Target, a DNA N-6-adenine-methyltransferase from a circular genetic element (possibly one domain of it): MSKKDYPRRALGSDDYPSDEWILEMFKGWFDPCPLVPKDELVSNGLNIDWWDKRHIYVNPPYSEPHLWVEKALNELFKANMEGKPYTCVMLLKHDSSTRWFRALHEAGAHLMLISERLSFQTGSPAAFPSLMAVITNASQ

Starting design, a 76-residue minibinder: MRRIIRDDEDDFELELSEDDAEELFRDLRRRGRDRPIAYLSRRGRLRVYSNRPIPDEVLELFREFARRFYRSLRRR

Here is the predicted structure of the unmutated complex.
Amino acid sequence: MSKKDYPRRALGSDDYPSDEWILEMFKGWFDPCPLVPKDELVSNGLNIDWWDKRHIYVNPPYSEPHLWVEKALNELFKANMEGKPYTCVMLLKHDSSTRWFRALHEAGAHLMLISERLSFQTGSPAAFPSLMAVITNASQ
Amino acid sequence: MRRIIRDDEDDFELELSEDDAEELFRDLRRRGRDRPIAYLSRRGRLRVYSNRPIPDEVLELFREFARRFYRSLRRR
């Protein structure tokens, strides 16, 4: 397996909780996909408004990242139509071969490719590299 | 030499090779890019490849993440 060929995980509800230093960085940002105890009922973040929250941080489930990317971009469009400032940071796998990566790039998202592996609170590097996407209407 | 925007106030330096960064940069040029791509090396050095300015808010986010990430790596 080369460094660029990562094992695909089975579809499911794999949770990759953000490292605490990341959560501290985004303290106070709106989190539409919080990590909560299994027995807590929370609204599905795909079904709520983000466009009016100014600052959004999302580390989505990695089983269907395209849904979360599409949501973030649709909320950018709504923020633009309403004349509201909007900055959404997404923590995603680095996979430039996907349609959602292309959608981010074509929509003008600012991408940071991360050369080392995040731990996602496990104490060991993940099997995949990450990127940070910033979807914003700043300087428009 | 391609234009690179980076933060040199940190005591970090680019660790992952210029070849990896150059490969990414060439791919973006072939696609006619209008947006920056930043590369955060294993030593926390941030490189930005762009013909366009980054909004200050985005640059601040990239810088802050890079500083925290490097700090986290030194604890391993």

The binder's first strand pairs with the target backbone from Leu111 to Ser115. Its second helix covers a largely hydrophobic patch that includes target Trp21, Met25, Trp29, Met112 and Val134, while its first helix reaches target His105 and Leu113.

All structures and binding changes here are computational predictions, not observations. Each step makes substitutions in the template, the best binder so far, and is compared with it.

Problem 1. Claim: the R35G, L61I variant and the template are predicted to bind about equally. True or false?

Solution. True, and the template stays. In a binder loop, Arg35 rests against target Gly108, whereas Gly35 makes a backbone hydrogen bond to target His105. On the second helix, Ile61 keeps leucine's contacts with target Trp29 and Val134 and adds Val89, so this greasy patch seems to accommodate either isomer.

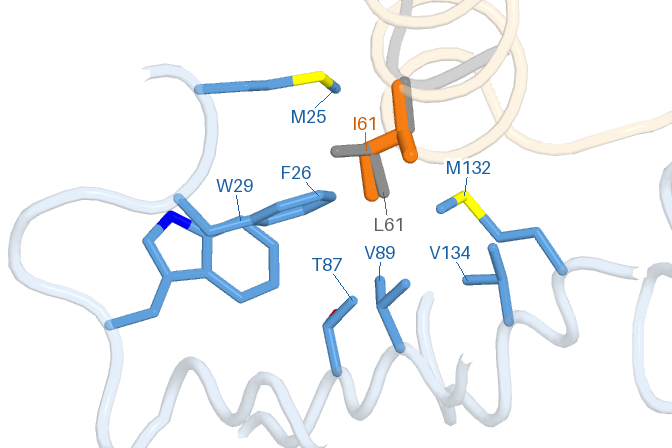
L61I near target Trp29, Val89 and Val134, with the old side chain in gray, the new in orange and target residues in blue. In every panel, a dashed line is a polar contact in that particular model; the description keeps to bonds found in a majority of the models.

Problem 2. Do R42V and R76H reduce the binder's predicted hold on the target?

Solution. No, it is about the same, and neither is kept. Val42, just past the first strand, loses arginine's salt bridge to target Glu116 but still touches that residue and keeps the backbone hydrogen bond to target Ser115. At the binder's tail, His76 gives up a hydrogen bond to target Ser119. Neither lost interaction appears essential.

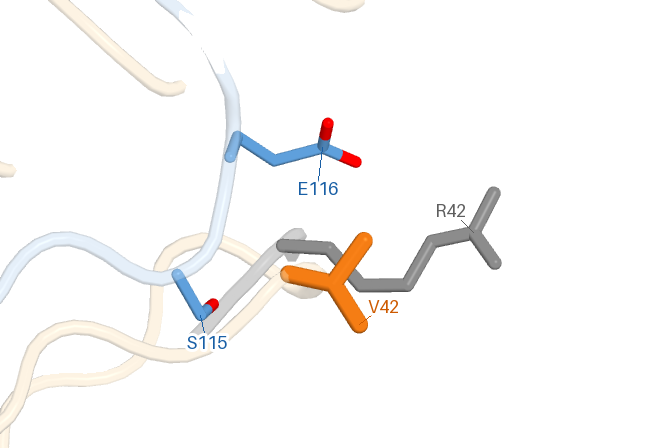
R42V beside target Ser115 and Glu116.

Problem 3. Predict the consequence of Y39W for target engagement.

Solution. Probably no real change, so the template stands. On the first strand, Tyr39 leans on target Ser115, while the larger tryptophan meets target Leu113. That hydrophobic contact may be offset by the loss of binder Ser41's hydrogen bond to target Ser115.

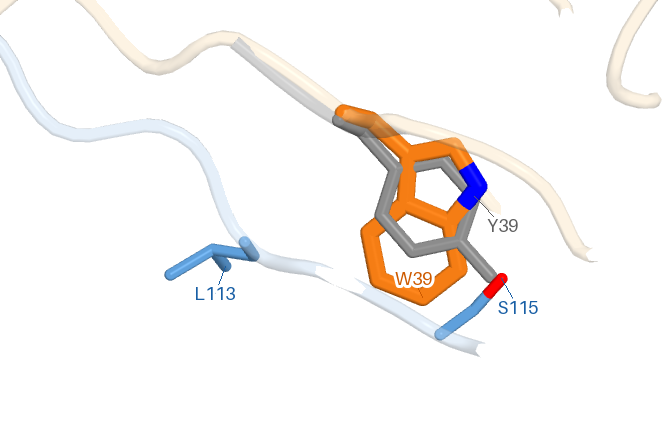
Y39W with target Leu113 and Ser115.

Problem 4. Claim: V48I leaves predicted binding about equal to the template's. True or false?

Solution. False; it is predicted to bind better and becomes the template. Neither side chain at this second-strand position makes lasting contact with the target. Elsewhere, binder Leu16 gains target His94 and binder Leu24 gains target Phe101, though some other contacts lapse. The extra methylene may adjust the binder's own packing, an indirect effect.

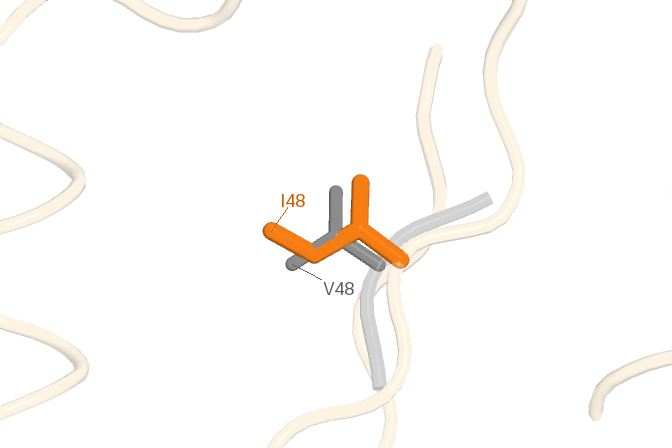
V48I, with no target residue near enough to draw.

Problem 5. Do E13N and F65R weaken the predicted hold?

Solution. Yes, greatly, and both are discarded. The variant cannot be placed reliably on the target. Binder Glu13 is a loop residue away from the interface, but Phe65, on the second helix, nestles among target Trp21, Ile22, Met25, Met112, Ile114 and Met132. Burying a charge there is the likelier cause, although the substitutions are not separated.

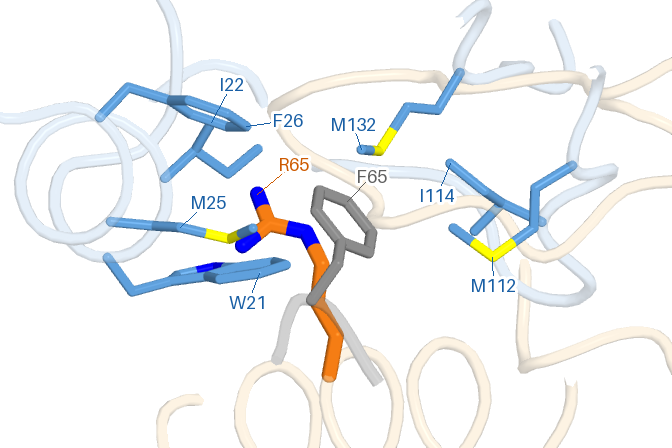
F65R laid onto the template's pose, among target Trp21, Met25, Met112 and Ile114.

Problem 6. Predict the consequence of R35G alone.

Solution. Probably weaker engagement, so it is not kept. In this template, Arg35 lies against target His105 and Gly108, while glycine only grazes His105. Binder Pro36 gains a backbone hydrogen bond to target Leu111, but the Leu16 and Leu24 contacts from step 4 disappear. Losing the long side chain may loosen this flank.

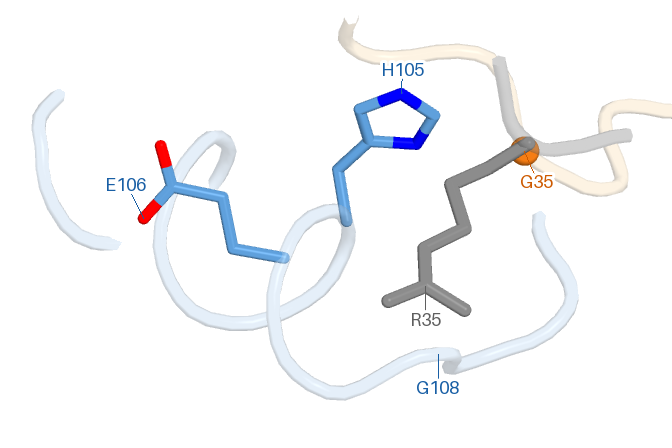
R35G near target His105, Glu106 and Gly108.

Problem 7. Claim: the F65T, S72P variant is predicted to match the template. True or false?

Solution. False; its predicted binding is far worse, no trustworthy complex emerges, and it is dropped. Threonine is probably too small and polar to fill Phe65's pocket. Proline, replacing a serine that touches target Trp21, may also distort the second helix. Either could be responsible.

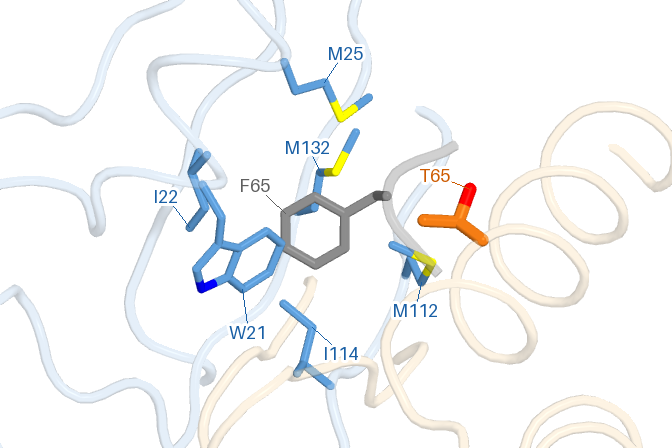
F65T laid onto the template's pose, with target Trp21, Met25, Met112 and Ile114.

Problem 8. Do E15I and L61M loosen the binder's predicted grip?

Solution. Yes, and the template stays. Ile15 removes a binder loop charge that sits close to the like-charged target Glu116, and Met61 adds target Met25 and Val89 to leucine's partners. Both look helpful locally, yet binder Leu16 loses target His94, and binder Leu24 loses target Phe101 and Leu113. Those losses may outweigh the gains.

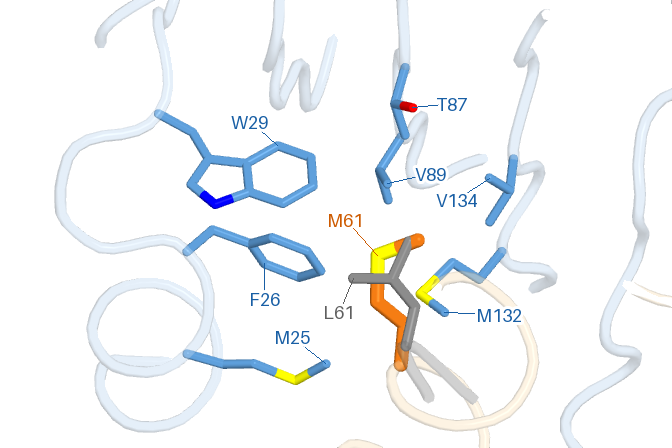
L61M among target Met25, Trp29, Val89 and Val134.

Problem 9. Predict the consequence of E13M with F62G.

Solution. Probably weaker engagement, and neither is kept. Position 13 stays clear of the target. On the second helix, Phe62 covers target His110, Met112, Met132 and Val134, whereas glycine merely brushes Met112. The binder settles differently, with its second-strand Arg47 and Tyr49 pairing with the target backbone. The missing ring plausibly drives this rearrangement.

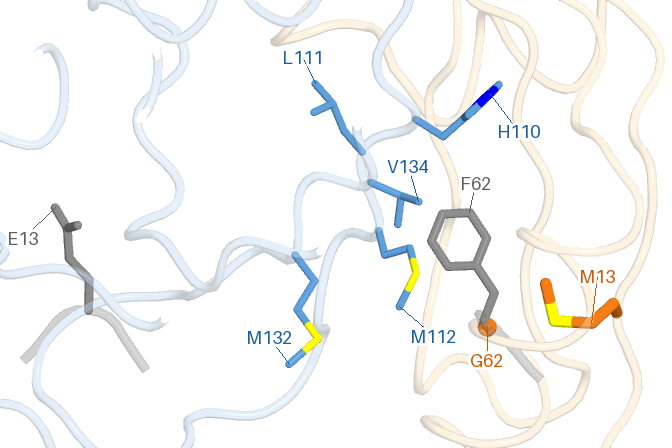
F62G and E13M, with target His110, Met112, Met132 and Val134.

Problem 10. Claim: A21F with L61I leaves predicted binding about equal. True or false?

Solution. False; predicted binding is worse, and the pair is dropped. Ile61 again adds target Val89. On the first helix, Ala21 just reaches target Leu113, but phenylalanine finds no partner, and binder Leu16 and Leu24 lose target contacts. Since L61I belongs to a neutral pair in step 1, the bulky ring is the stronger suspect.

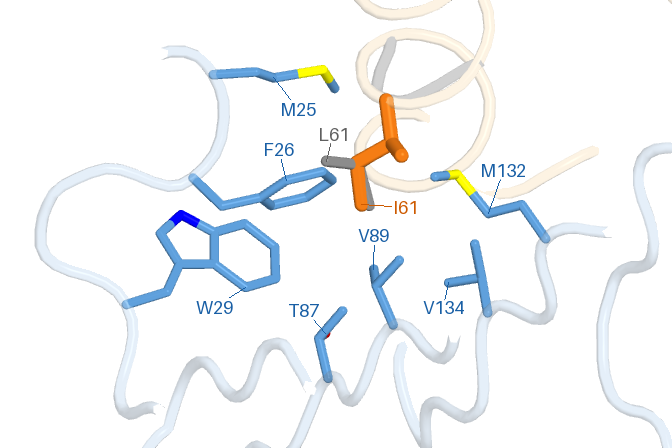
L61I beside target Trp29, Val89 and Val134.

Problem 11. Do M1L and P55A reduce the predicted hold?

Solution. Yes, so the template is unchanged. Neither residue at position 1 engages the target. Pro55, just before the second helix, touches target His110, Ala138 and Ser139; alanine loses His110. Binder Arg68's salt bridge to target Glu24 also goes. Proline's rigid ring may help position the helix.

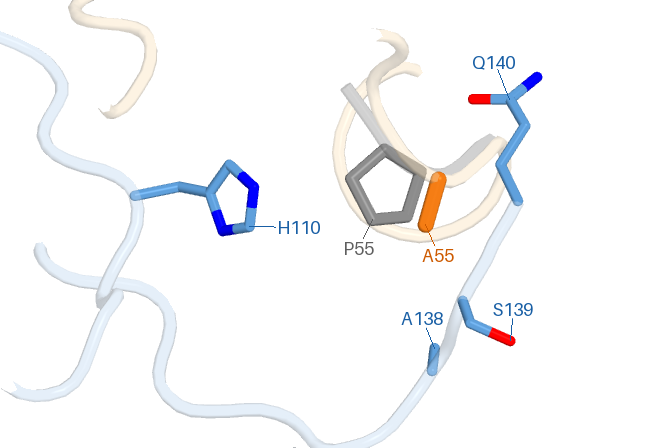
P55A near target His110, Ala138 and Ser139.

Problem 12. Predict the consequence of L14F with A38D.

Solution. Probably little change, and neither is adopted. In a binder loop, Phe14 loses leucine's faint contact with target Arg117. Ala38 pairs with the backbone of target Leu111 and Leu113 and touches Met112, but aspartate, ill suited to that nonpolar spot, leaves the interface. The binder docks in another arrangement, with its Arg45 bonding to target Ser115 and its Leu46 meeting target Ile114. This may compensate, so the tie does not show that the original pose tolerates aspartate.

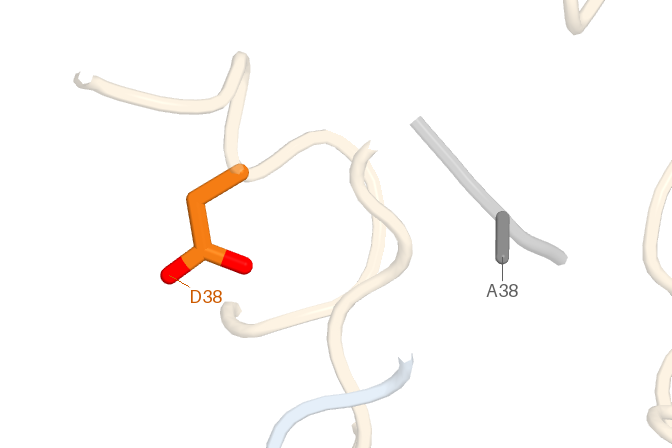
A38D, with the old binder laid onto the new pose and no target residue near enough to draw.

Problem 13. Claim: the A21E, I37V variant and the template are predicted to bind about equally. True or false?

Solution. False; the variant is predicted to bind worse and is set aside. Glu21 loses alanine's light touch on target Leu113, and the shorter Val37, on the first strand, trades target Leu111 for Leu113. Binder Leu16 again leaves target His94. Together with step 10, this hints that position 21 favors a small residue, though I37V may contribute.

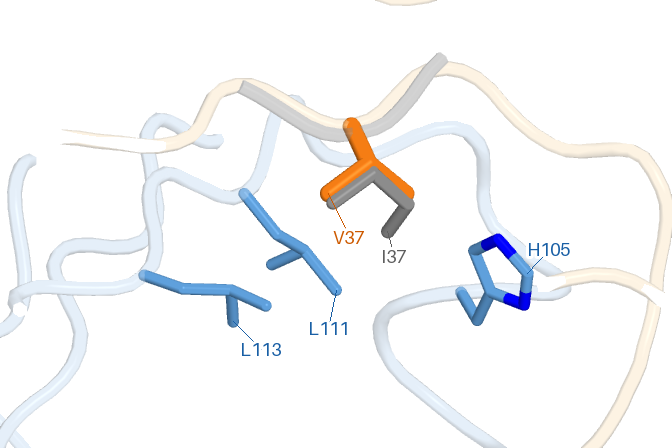
I37V with target His105, Leu111 and Leu113.

Problem 14. Do R35G and P36V together weaken the predicted hold?

Solution. No, it becomes firmer, and this variant is the new template. Gly35 again only skims target His105. Pro36 scarcely reaches the target, but Val36 sits against target His110 and pairs with the backbone of target Leu111. Binder Arg52 also gains a hydrogen bond to target Gly108.

R35G alone fares worse on the same template, so valine makes the difference in the presence of Gly35. Proline makes similar contacts in step 6, which suggests that the advantage lies in valine's greater liking for a strand conformation.

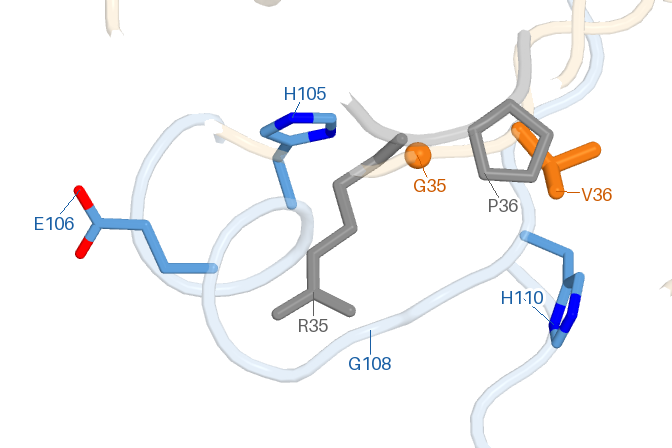
R35G and P36V near target His105, Gly108 and His110.

Problem 15. Predict the consequence of I37Y.

Solution. Probably weaker engagement, so Ile37 stays. Tyrosine keeps the contact with target Leu111 and also touches and hydrogen-bonds to target His105. Binder Arg31 gains a salt bridge to target Glu106, while binder Arg52 eases off target Gly108. These mostly added contacts do not explain the decline.

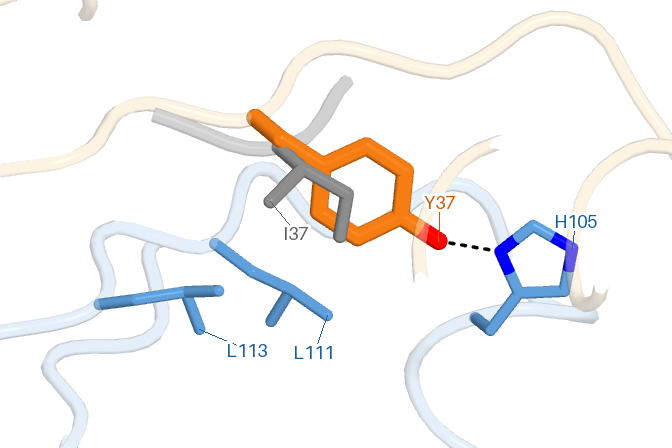
I37Y beside target His105, Leu111 and Leu113.

Problem 16. Claim: D34R with R52M leaves predicted binding about equal. True or false?

Solution. False; predicted binding improves, and both loop substitutions enter the template. Position 34 swaps a glancing contact with target His105 for one with Gly108. Met52 gives up arginine's hydrogen bond to target Gly108 and lies against target His110, whose ring may suit a flexible nonpolar neighbor. Binder Asp27 now hydrogen-bonds to target His105, and binder Arg31 forms a salt bridge with target Glu106. The credit cannot be divided between the substitutions.

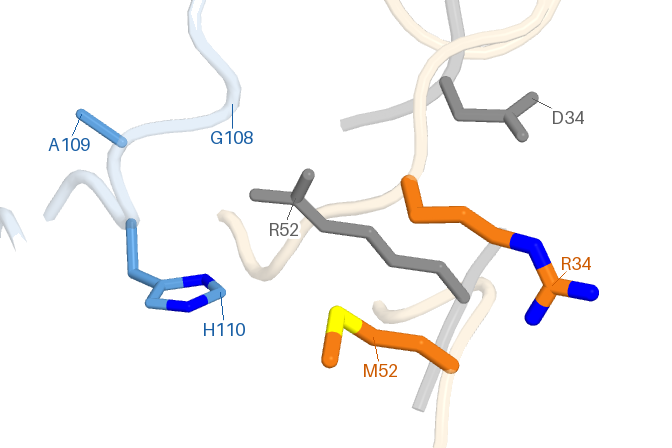
R52M and D34R with target Gly108, Ala109 and His110.

Problem 17. Do R42E and L61I reduce the predicted hold?

Solution. No, it is essentially unaffected, and the template stands. Glu42 brings a like charge near target Glu116 but preserves the backbone hydrogen bond to target Ser115. As in step 2, the backbone seems to matter more here than the charge. Ile61 loses target Phe26, which leucine now reaches, but retains target Trp29, Val89 and Val134.

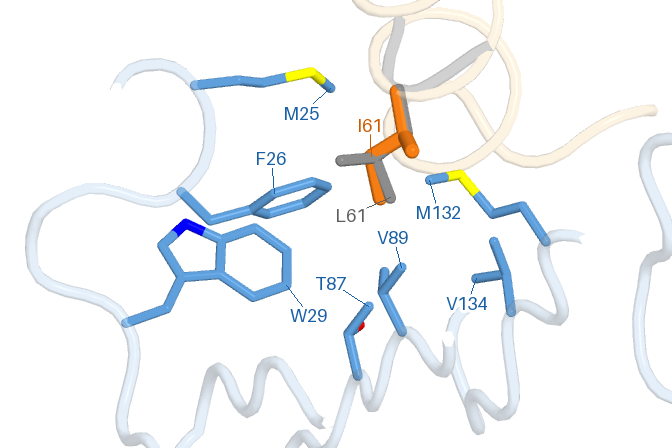
L61I among target Phe26, Trp29, Val89 and Val134.

Problem 18. Predict the consequence of F12V with R34K.

Solution. Probably no real change, and neither is carried forward. Loop position 12 stays off the target with either side chain. Lys34 keeps arginine's positive charge and marginal contact with target Gly108, so the interface is little altered.

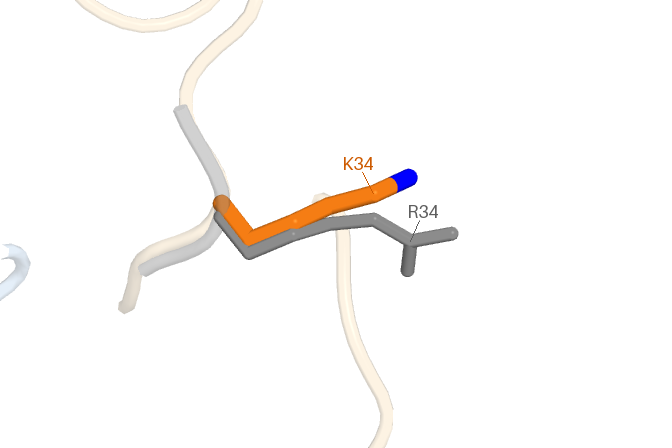
R34K, with no target residue near enough to draw.

The best design overall comes from step 16 and carries D34R, R35G, P36V, V48I and R52M. It is predicted to bind far better than the starting design, with a confidently modelled interface.

Final sequence: MRRIIRDDEDDFELELSEDDAEELFRDLRRRGRRGVIAYLSRRGRLRIYSNMPIPDEVLELFREFARRFYRSLRRR

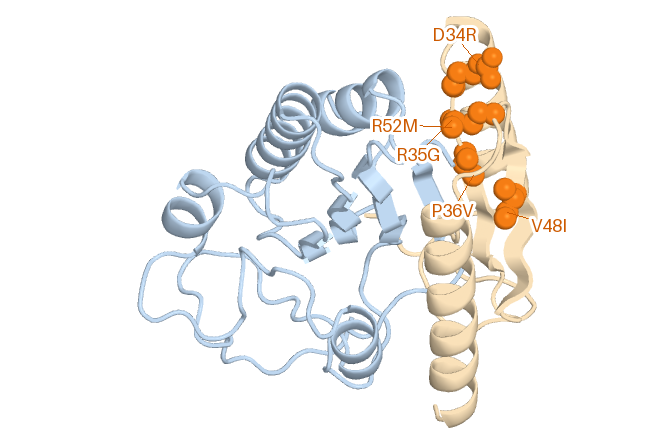
The final complex, with the target in pale blue, the binder in pale orange and side chains that differ from the start as orange spheres.

The predictions favor a binder that pairs a strand with target Leu111 to Ser115 and fills the adjoining hydrophobic surface from a helix. On the strand, they favor Val36 alongside Gly35, isoleucine over tyrosine at 37, and Ala38 and Leu40 for backbone pairing. On the helix, they favor large aromatic rings at 62 and 65 and an aliphatic side chain at 61, with Pro55 leading in.

Around this core, the favored design has Ile48 in its second strand, Met52 against target His110 together with a basic residue at 34, and Leu16 and Leu24 reaching target His94 and Phe101. Positions 39 and 42 appear more forgiving. The changes to avoid, judging mostly from paired substitutions, are small or charged replacements for Phe62 and Phe65, proline at 72, and bulk or charge at 21, as well as Gly35 while Pro36 remains.